The target was a ribosomal protein eL8/eL30/eS12/Gadd45 domain-containing protein from Bacillota.

Target sequence: MKKAIGTLGLAMRAHKIATGETIFKKLRSNQVSLLIMADDMGENGKKKLTDKCAYYHVPYVFMNGEELNMAIGDKNRKSVAILDEGFAQKLHACLKG

Starting minibinder: SEELFLLLVLNDKGEYYVLVINSNGYVIRVIKVDSEEEAFEVFMSYGERATGMVVIEVVDEDD

This is the structural model for those sequences.
């Protein structure tokens, strides 16, 4: 798909987020388009979330933890699920794995 | 060149950030912008490398 489709996506919409234990609930109900994890998240937590994302076919990305808190709000979050199944397929196609 | 996906975030402080995501699943750049128009200018500056941009607004931790 071309840049014109991505440009149309720019005009779309607000999406809610989920954090903490709610992420697992939203993953099970197929409501997560993208999971963002901090690089400094604990290895056991990373494994749990990445295993679940693989199981439910949800794309995930990693970013610097300080930048995550800055961009999402200073709440000391280690993981954030972006809700809205509409863009998960586009993002998944752009990601290697 | 590597395909990029952009995510425009409006946080609960009313601040805009553009997250640049590479195909390996890493956010490689975080850019503070002052408006959706500025975010669109950033998106266009990546040319054909940027395949899409999605806007999110951090409204609430619903849980």
């Amino acid at each position: 798909m071309k840049k014109a489709i991505g440009t149309l996506g720019l005009a779309m919409r607000a999406h809610k987020i989920a954090t903490g234990e709610t992420i697992f609930k939203k993953l099970r109900s197929n409501q997560v388009s993208l999971l963002i994890m901090a690089d400094d998240m604990g290895e056991n937590g990373k494994k749990k979330l990445t295993d679940k994302c693989a199981y439910y076919h949800v794309p995930y990305v990693f970013m610097n933890g300080e930048e995550l808190n800055m961009a999402i709000g200073d709440k000391n979050r280690k993981s954030v699920a972006i809700l809205d199944e509409g863009f998960a397929q586009k993002l998944h196609a752009c990601l290697k794995g | 060149s590597e395909e990029l996906f952009l995510l425009l975030v409006l946080n609960d402080k009313g601040e805009y950030y553009v997250l640049v995501i590479n195909s390996n699943g890493y956010v490689i750049r975080v850019i503070k912008v002052d408006s959706e128009e500025e975010a669109f200018e950033v998106f266009m500056s990546y040319g054909e490398r940027a395949t899409g941009m999605v806007v999110i607004e951090v409204v609430d931790e619903d849980d």

Every structure and every effect on binding described here was predicted by computation, not measured.

The first trial changed the binder's E to K at position 57 and E to Q at position 61, and the modelled interaction got stronger. E57, on the fourth strand, had only grazed the target, whereas K57 lay against target M12 and made backbone hydrogen bonds with R13 and H15. In the binder's tail, Q61 traded a salt bridge to target R77 for contact with K16. Better backbone pairing may have outweighed the lost charge pair, though neither substitution was isolated. This design became the parent.

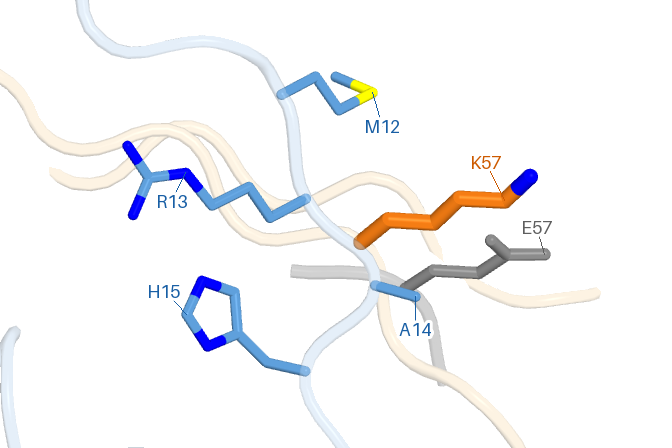
E to K at position 57, with the old side chain gray, the new one orange, and target M12, R13, A14 and H15 blue. In every panel, a dashed line is a polar contact in that particular model; the description keeps to bonds found in a majority of the models.

Trial 2 combined V to L at position 27, F to G at position 40 and K to L at position 57. Computed binding went down sharply, and the parent stayed. The variant could not be placed reliably on the target. In the parent, V27 and K57 both paired with the target's backbone, while F40 touched target L8 from the helix. Glycine may also have destabilized that helix, but the effects could not be separated.

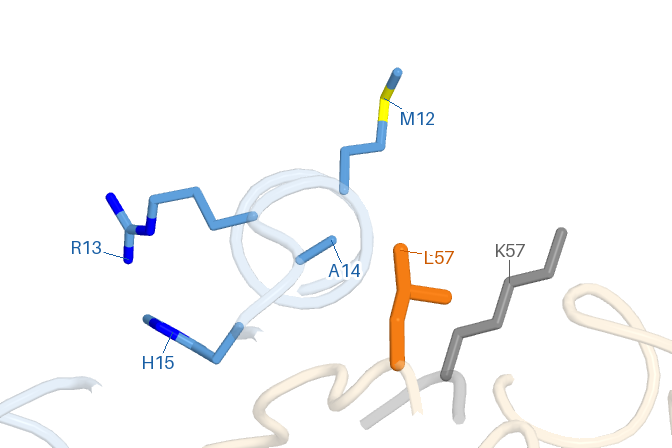
K to L at position 57, beside target M12, R13, A14 and H15.

Trial 3 made N to H at position 11, E to K at position 15 and V to I at position 58, a set strongly disfavored by the calculation. No dependable binding mode emerged. The binder's N11 had hydrogen-bonded to the backbone of target M70 and A71, V58 had rested on I17, and E15 had only skimmed M70. Histidine might not reproduce the small amide's bonding geometry, though the other substitutions could share the blame.

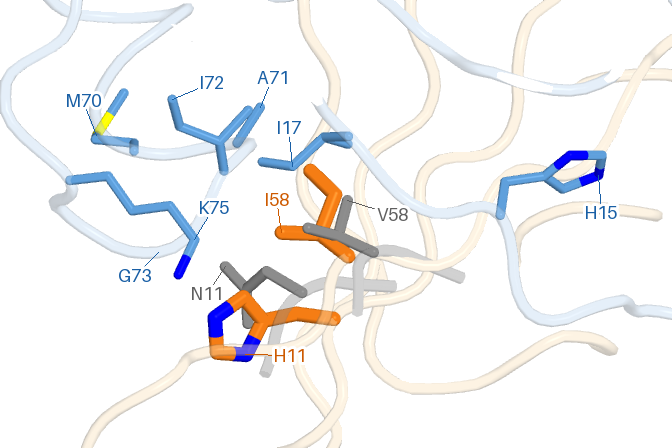
N to H at position 11 and V to I at position 58, overlaid on the parent's pose near target I17, M70, A71 and I72.

In trial 4, D to E at position 63 left computed binding about level, so the parent was kept. The binder's terminal residue gave up a hydrogen bond to target T19 and brushed T22 and K26 instead, while its V55 picked up target A11. That hydrogen bond apparently mattered little or was compensated.

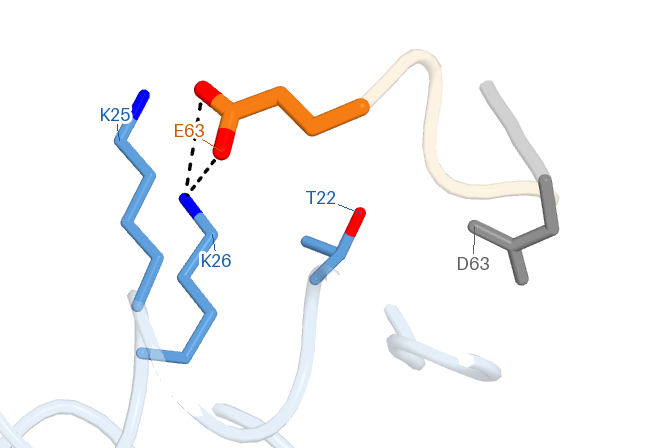
D to E at position 63, with the old binder overlaid on the new pose near target T22, K25 and K26.

Trial 5, K to G at position 57, came out behind in the prediction. The contact with target M12 faded, and the backbone hydrogen bonds to R13 and H15 disappeared. Glycine has the atoms to form those bonds, so its flexibility probably made the strand less willing to hold the pairing shape.

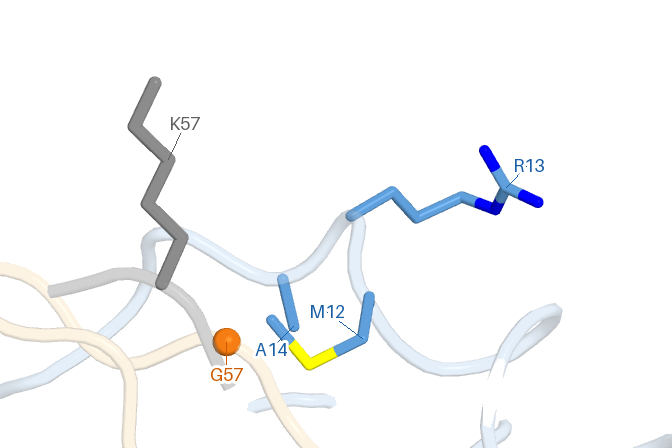
K to G at position 57, beside target M12, R13 and A14.

With N to Y at position 24 and E to L at position 48, trial 6 made the modelled interaction much weaker. Neither loop position had engaged the target consistently, and Y24 still did not. L48 met target Q89, but the whole binder now sat differently, so this was not simply a contact added to the old interface.

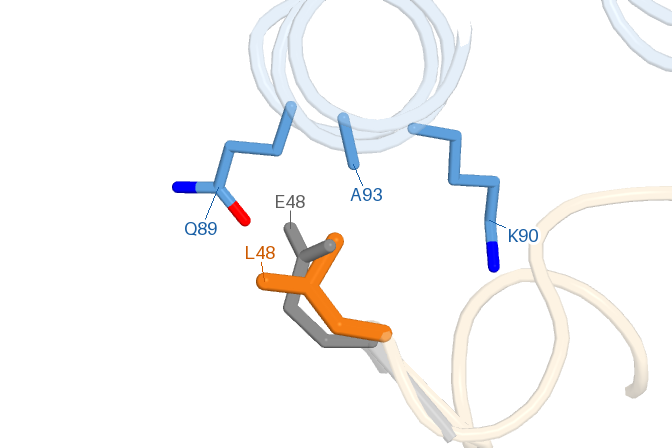
E to L at position 48, with the old binder overlaid on the new pose near target Q89, K90 and A93.

Trial 7 brought Y to F at position 26, F to L at position 40 and F to M at position 43. The prediction was essentially a tie, and none was retained. F26 still leaned on target F62 and L40 on L8, while position 43 had no stable partner before or after. The binder's V59 gained contact with target K16. The hydroxyl of Y26 thus seemed dispensable.

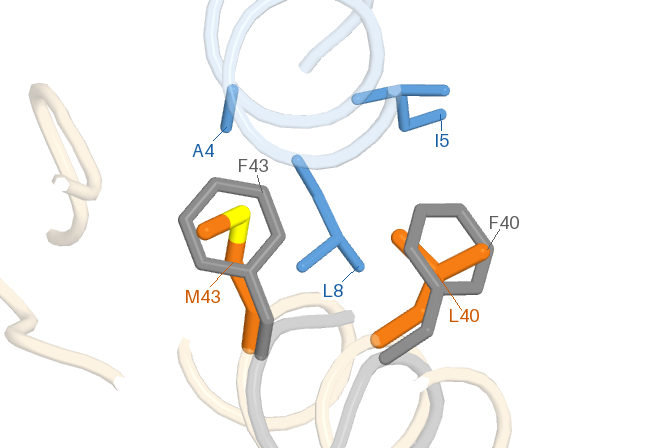
F to L at position 40 and F to M at position 43, near target A4, I5 and L8.

Trial 8 changed Y to L at position 26 alone and was computed to be highly unfavorable. Y26 had lain against target F62, and with leucine the complex could not be modelled with confidence. Since phenylalanine had been tolerated, this loop position probably needed a flat aromatic ring, with hydrophobicity alone being insufficient.

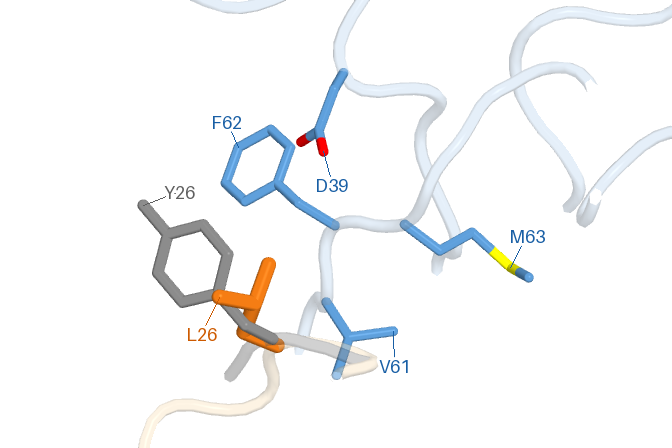
Y to L at position 26, overlaid on the parent's pose near target V61, F62 and M63.

Q to D at position 61, in trial 9, made no appreciable difference to computed binding and was not kept. The shorter, acidic side chain lost the contact with target K16, and the binder's F5 came away from L91 and C94. Neither loss appeared decisive in this parent.

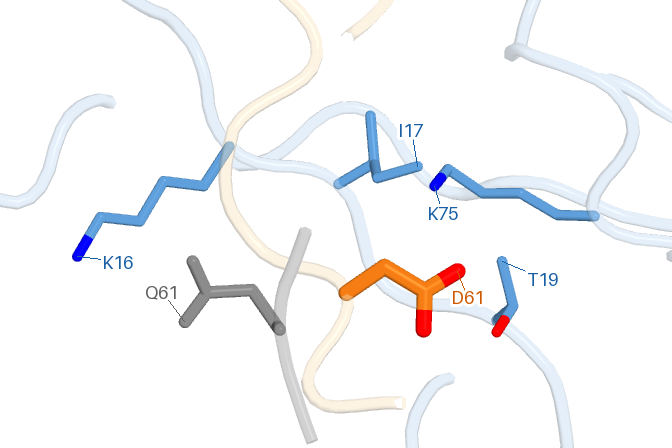
Q to D at position 61, near target K16, I17, T19 and K75.

Trial 10 introduced G to K at position 25, Y to Q at position 26 and V to A at position 30, and fell far behind in the prediction. Its placement on the target was uncertain. Previously, G25 had made a backbone hydrogen bond with target F62, Y26 had rested on the same residue, and V30 had met E67. Losing the ring would fit trial 8, but any of the three could have contributed.

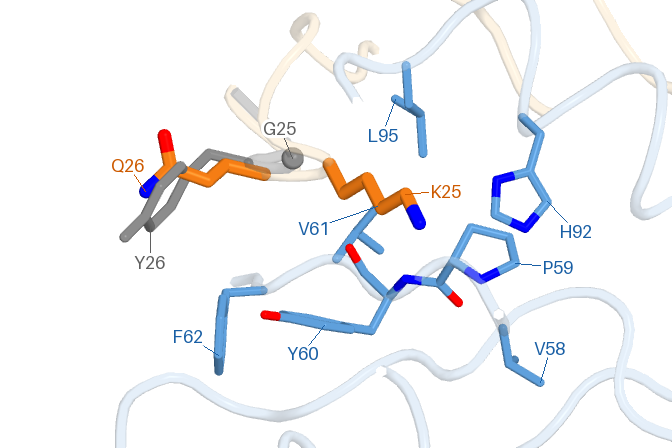
G to K at position 25 and Y to Q at position 26, overlaid on the parent's pose near target Y60, V61 and F62.

For trial 11, L to A at position 10 and V to I at position 54, the calculation showed no real preference, and the parent stood. A10 nearly lost touch with target M12, while the larger I54 reached L91 as well as F87. A hydrophobic loss and gain may have cancelled, or both may have been minor.

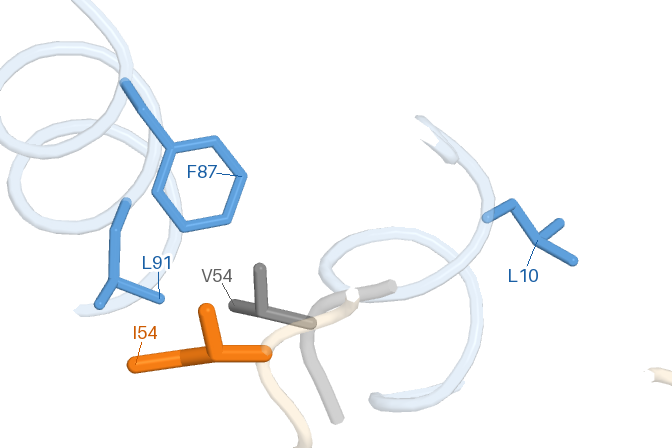
V to I at position 54, beside target L10, F87 and L91.

Trial 12 paired V to W at position 30 with E to Y at position 48, and computed binding dropped steeply. There was no trustworthy complex to inspect. Tryptophan may have been too bulky where V30, on the third strand, had met target E67. However, E48 was also replaced in trial 6, so a role for it could not be excluded despite its lack of a regular target partner.

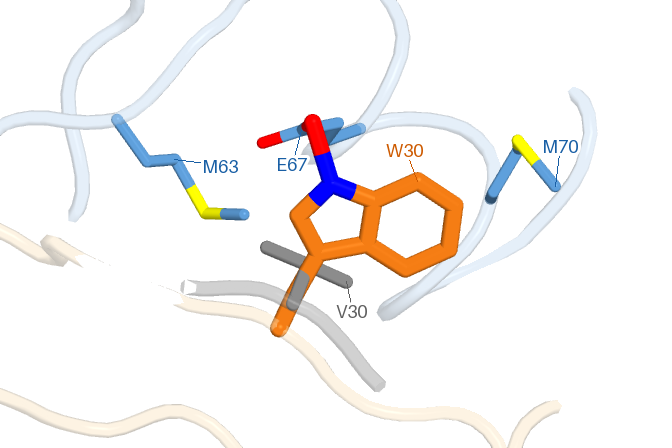
V to W at position 30, near target M63, E67 and M70.

Trial 13, I to V at position 56, was favored by the calculation and became the parent. I56 had contacted target H15, I82 and F87, whereas valine kept only I82. Its neighbors gained contacts, however: K57 with target A14, V58 with I72, and V59 with K16. Trimming one carbon while keeping a strand-friendly, branched side chain plausibly let the whole segment settle closer.

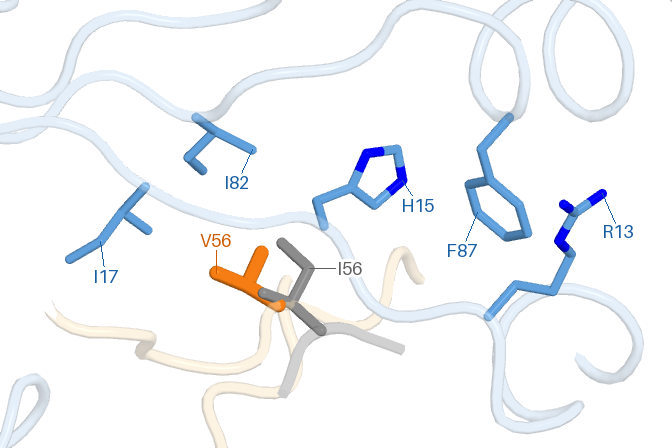
I to V at position 56, among target H15, I17, I82 and F87.

In trial 14, F to M at position 5 weakened the modelled interaction greatly. Neither residue on the first strand held a persistent target contact in this background. The binder's V58 and V59 lost their new contacts, while V56 gained target H15. An indirect effect through the binder's sheet was possible, but the contacts did not explain so large a drop.

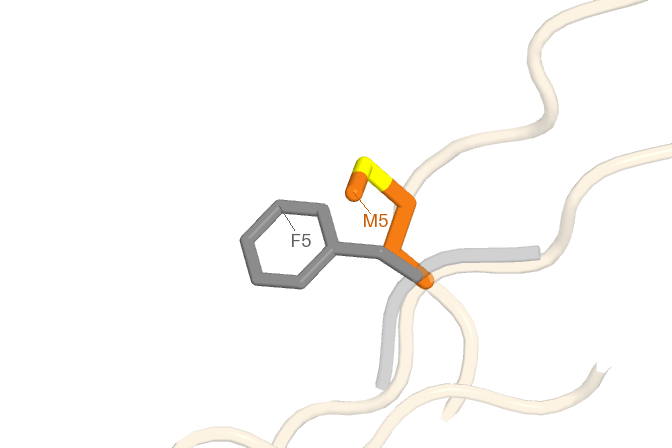
F to M at position 5, with no target residue close enough to draw.

Trial 15 changed G to T at position 25 and was heavily disfavored by the calculation. No convincing docked arrangement remained. Glycine can adopt backbone angles that are difficult for other residues, and the loop may have needed these to hydrogen-bond with target F62. That would also fit the lysine variant in trial 10.

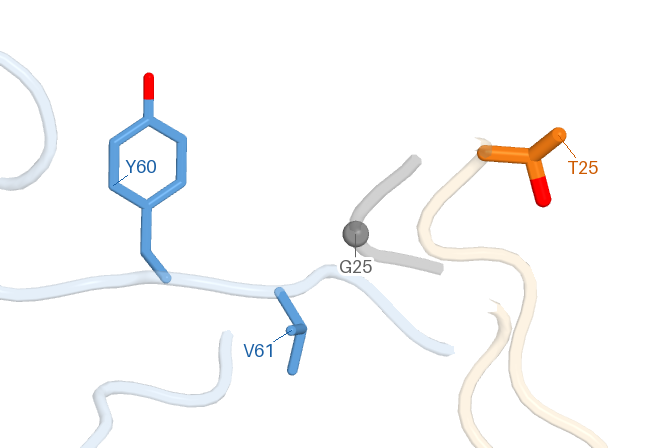
G to T at position 25, overlaid on the parent's pose near target Y60 and V61.

Trial 16 combined F to M at position 5, D to E at position 12 and T to E at position 51, and computed binding went down. M5 reached target L95 and E51 grazed K3, but E12 lost the salt bridge that D12 had made with K75. The tail also lost contacts with target K16 and I17. Keeping the charge at position 12 did not preserve the ion pair, although M5, already unfavorable alone, could account for the decline.

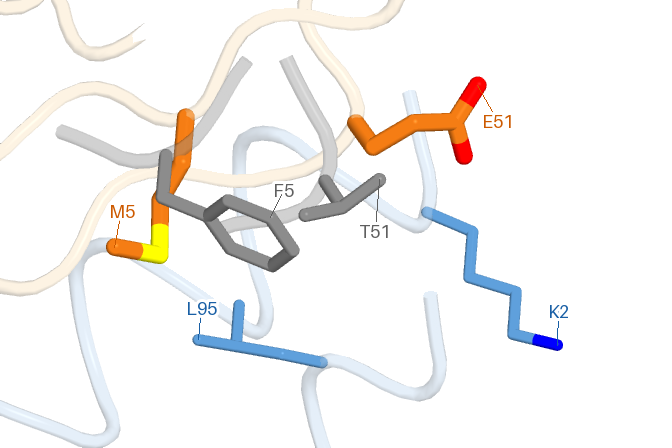
F to M at position 5 and T to E at position 51, near target K2 and L95.

Trial 17 made F to Y at position 40, D to E at position 60 and Q to E at position 61. It came out ahead in the prediction and became the parent. E60 exchanged a salt bridge with target K75 for contact with I17 and a hydrogen bond to T19. E61 paired with the backbone of target I17 and lay against K26 and L83, while Y40 lost the contact F40 had with target L10. The reseated tail seemed the likeliest cause, but no single substitution could be credited.

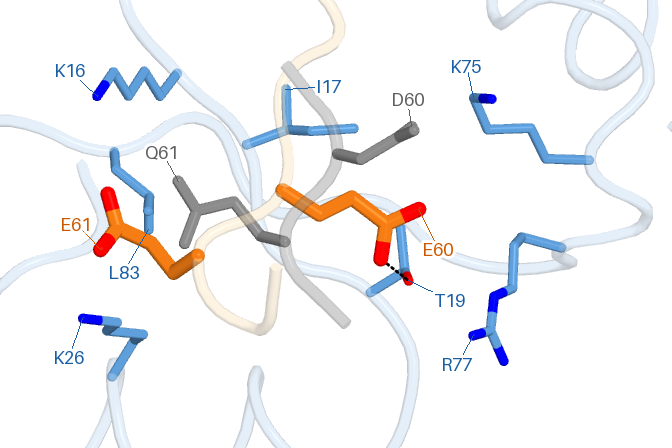
Q to E at position 61 and D to E at position 60, near target I17, T19, K26, K75 and L83.

With F to M at position 43, trial 18 was computed to be unfavorable. In this parent, F43 rested on target K3 and T7 and had a backbone-mediated hydrogen bond to K3. Methionine lost these, and the binder's M44 and G47 also left K3, despite gains elsewhere such as a salt bridge from E61 to target K16. The same substitution may have been tolerated in trial 7 because F43 was not then engaged.

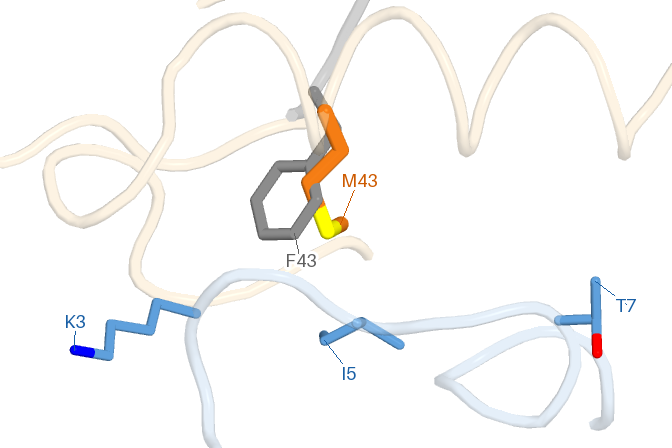
F to M at position 43, beside target K3, I5 and T7.

The best design was that of trial 17, far ahead of the start in predicted binding and with a confidently modelled interface. It carried F to Y at position 40, I to V at position 56, E to K at position 57 and D to E at position 60, with position 61 back at its original E.

Final sequence: SEELFLLLVLNDKGEYYVLVINSNGYVIRVIKVDSEEEAYEVFMSYGERATGMVVVKVVEEDD

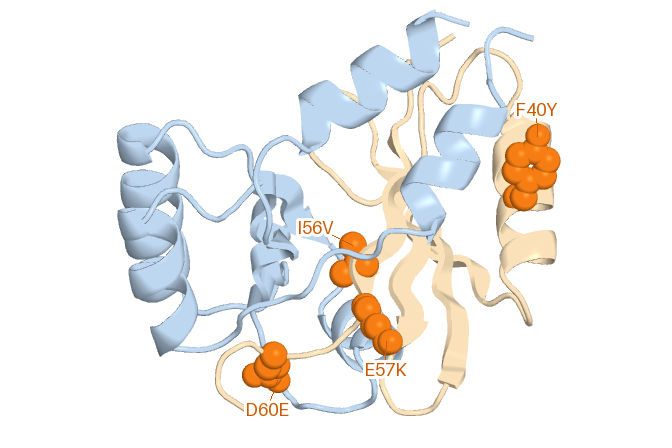
The final complex, with the target pale blue, the binder pale orange and side chains that differ from the start as orange spheres.

Overall, the predictions favored a binder that paired with the target's backbone in two places. At target F62, binder positions 25 and 27 supplied the hydrogen bonds, with glycine preferred at 25 and an aromatic ring at 26. Along target H15 and I17, the fourth strand and tail did best with a compact valine at 56, lysine at 57 and, as part of a joint change, glutamates at 60 and 61. Around these, the favored design kept phenylalanine at 5 and 43, N11 against the backbone of target M70 and A71, and D12 opposite target K75.

The calculations argued against glycine at 57, threonine at 25, leucine at 26, and methionine at 5 or at an engaged position 43. Histidine at 11, tryptophan at 30 and hydrophobic residues at 48 were also suspect, though they were tried only alongside other substitutions.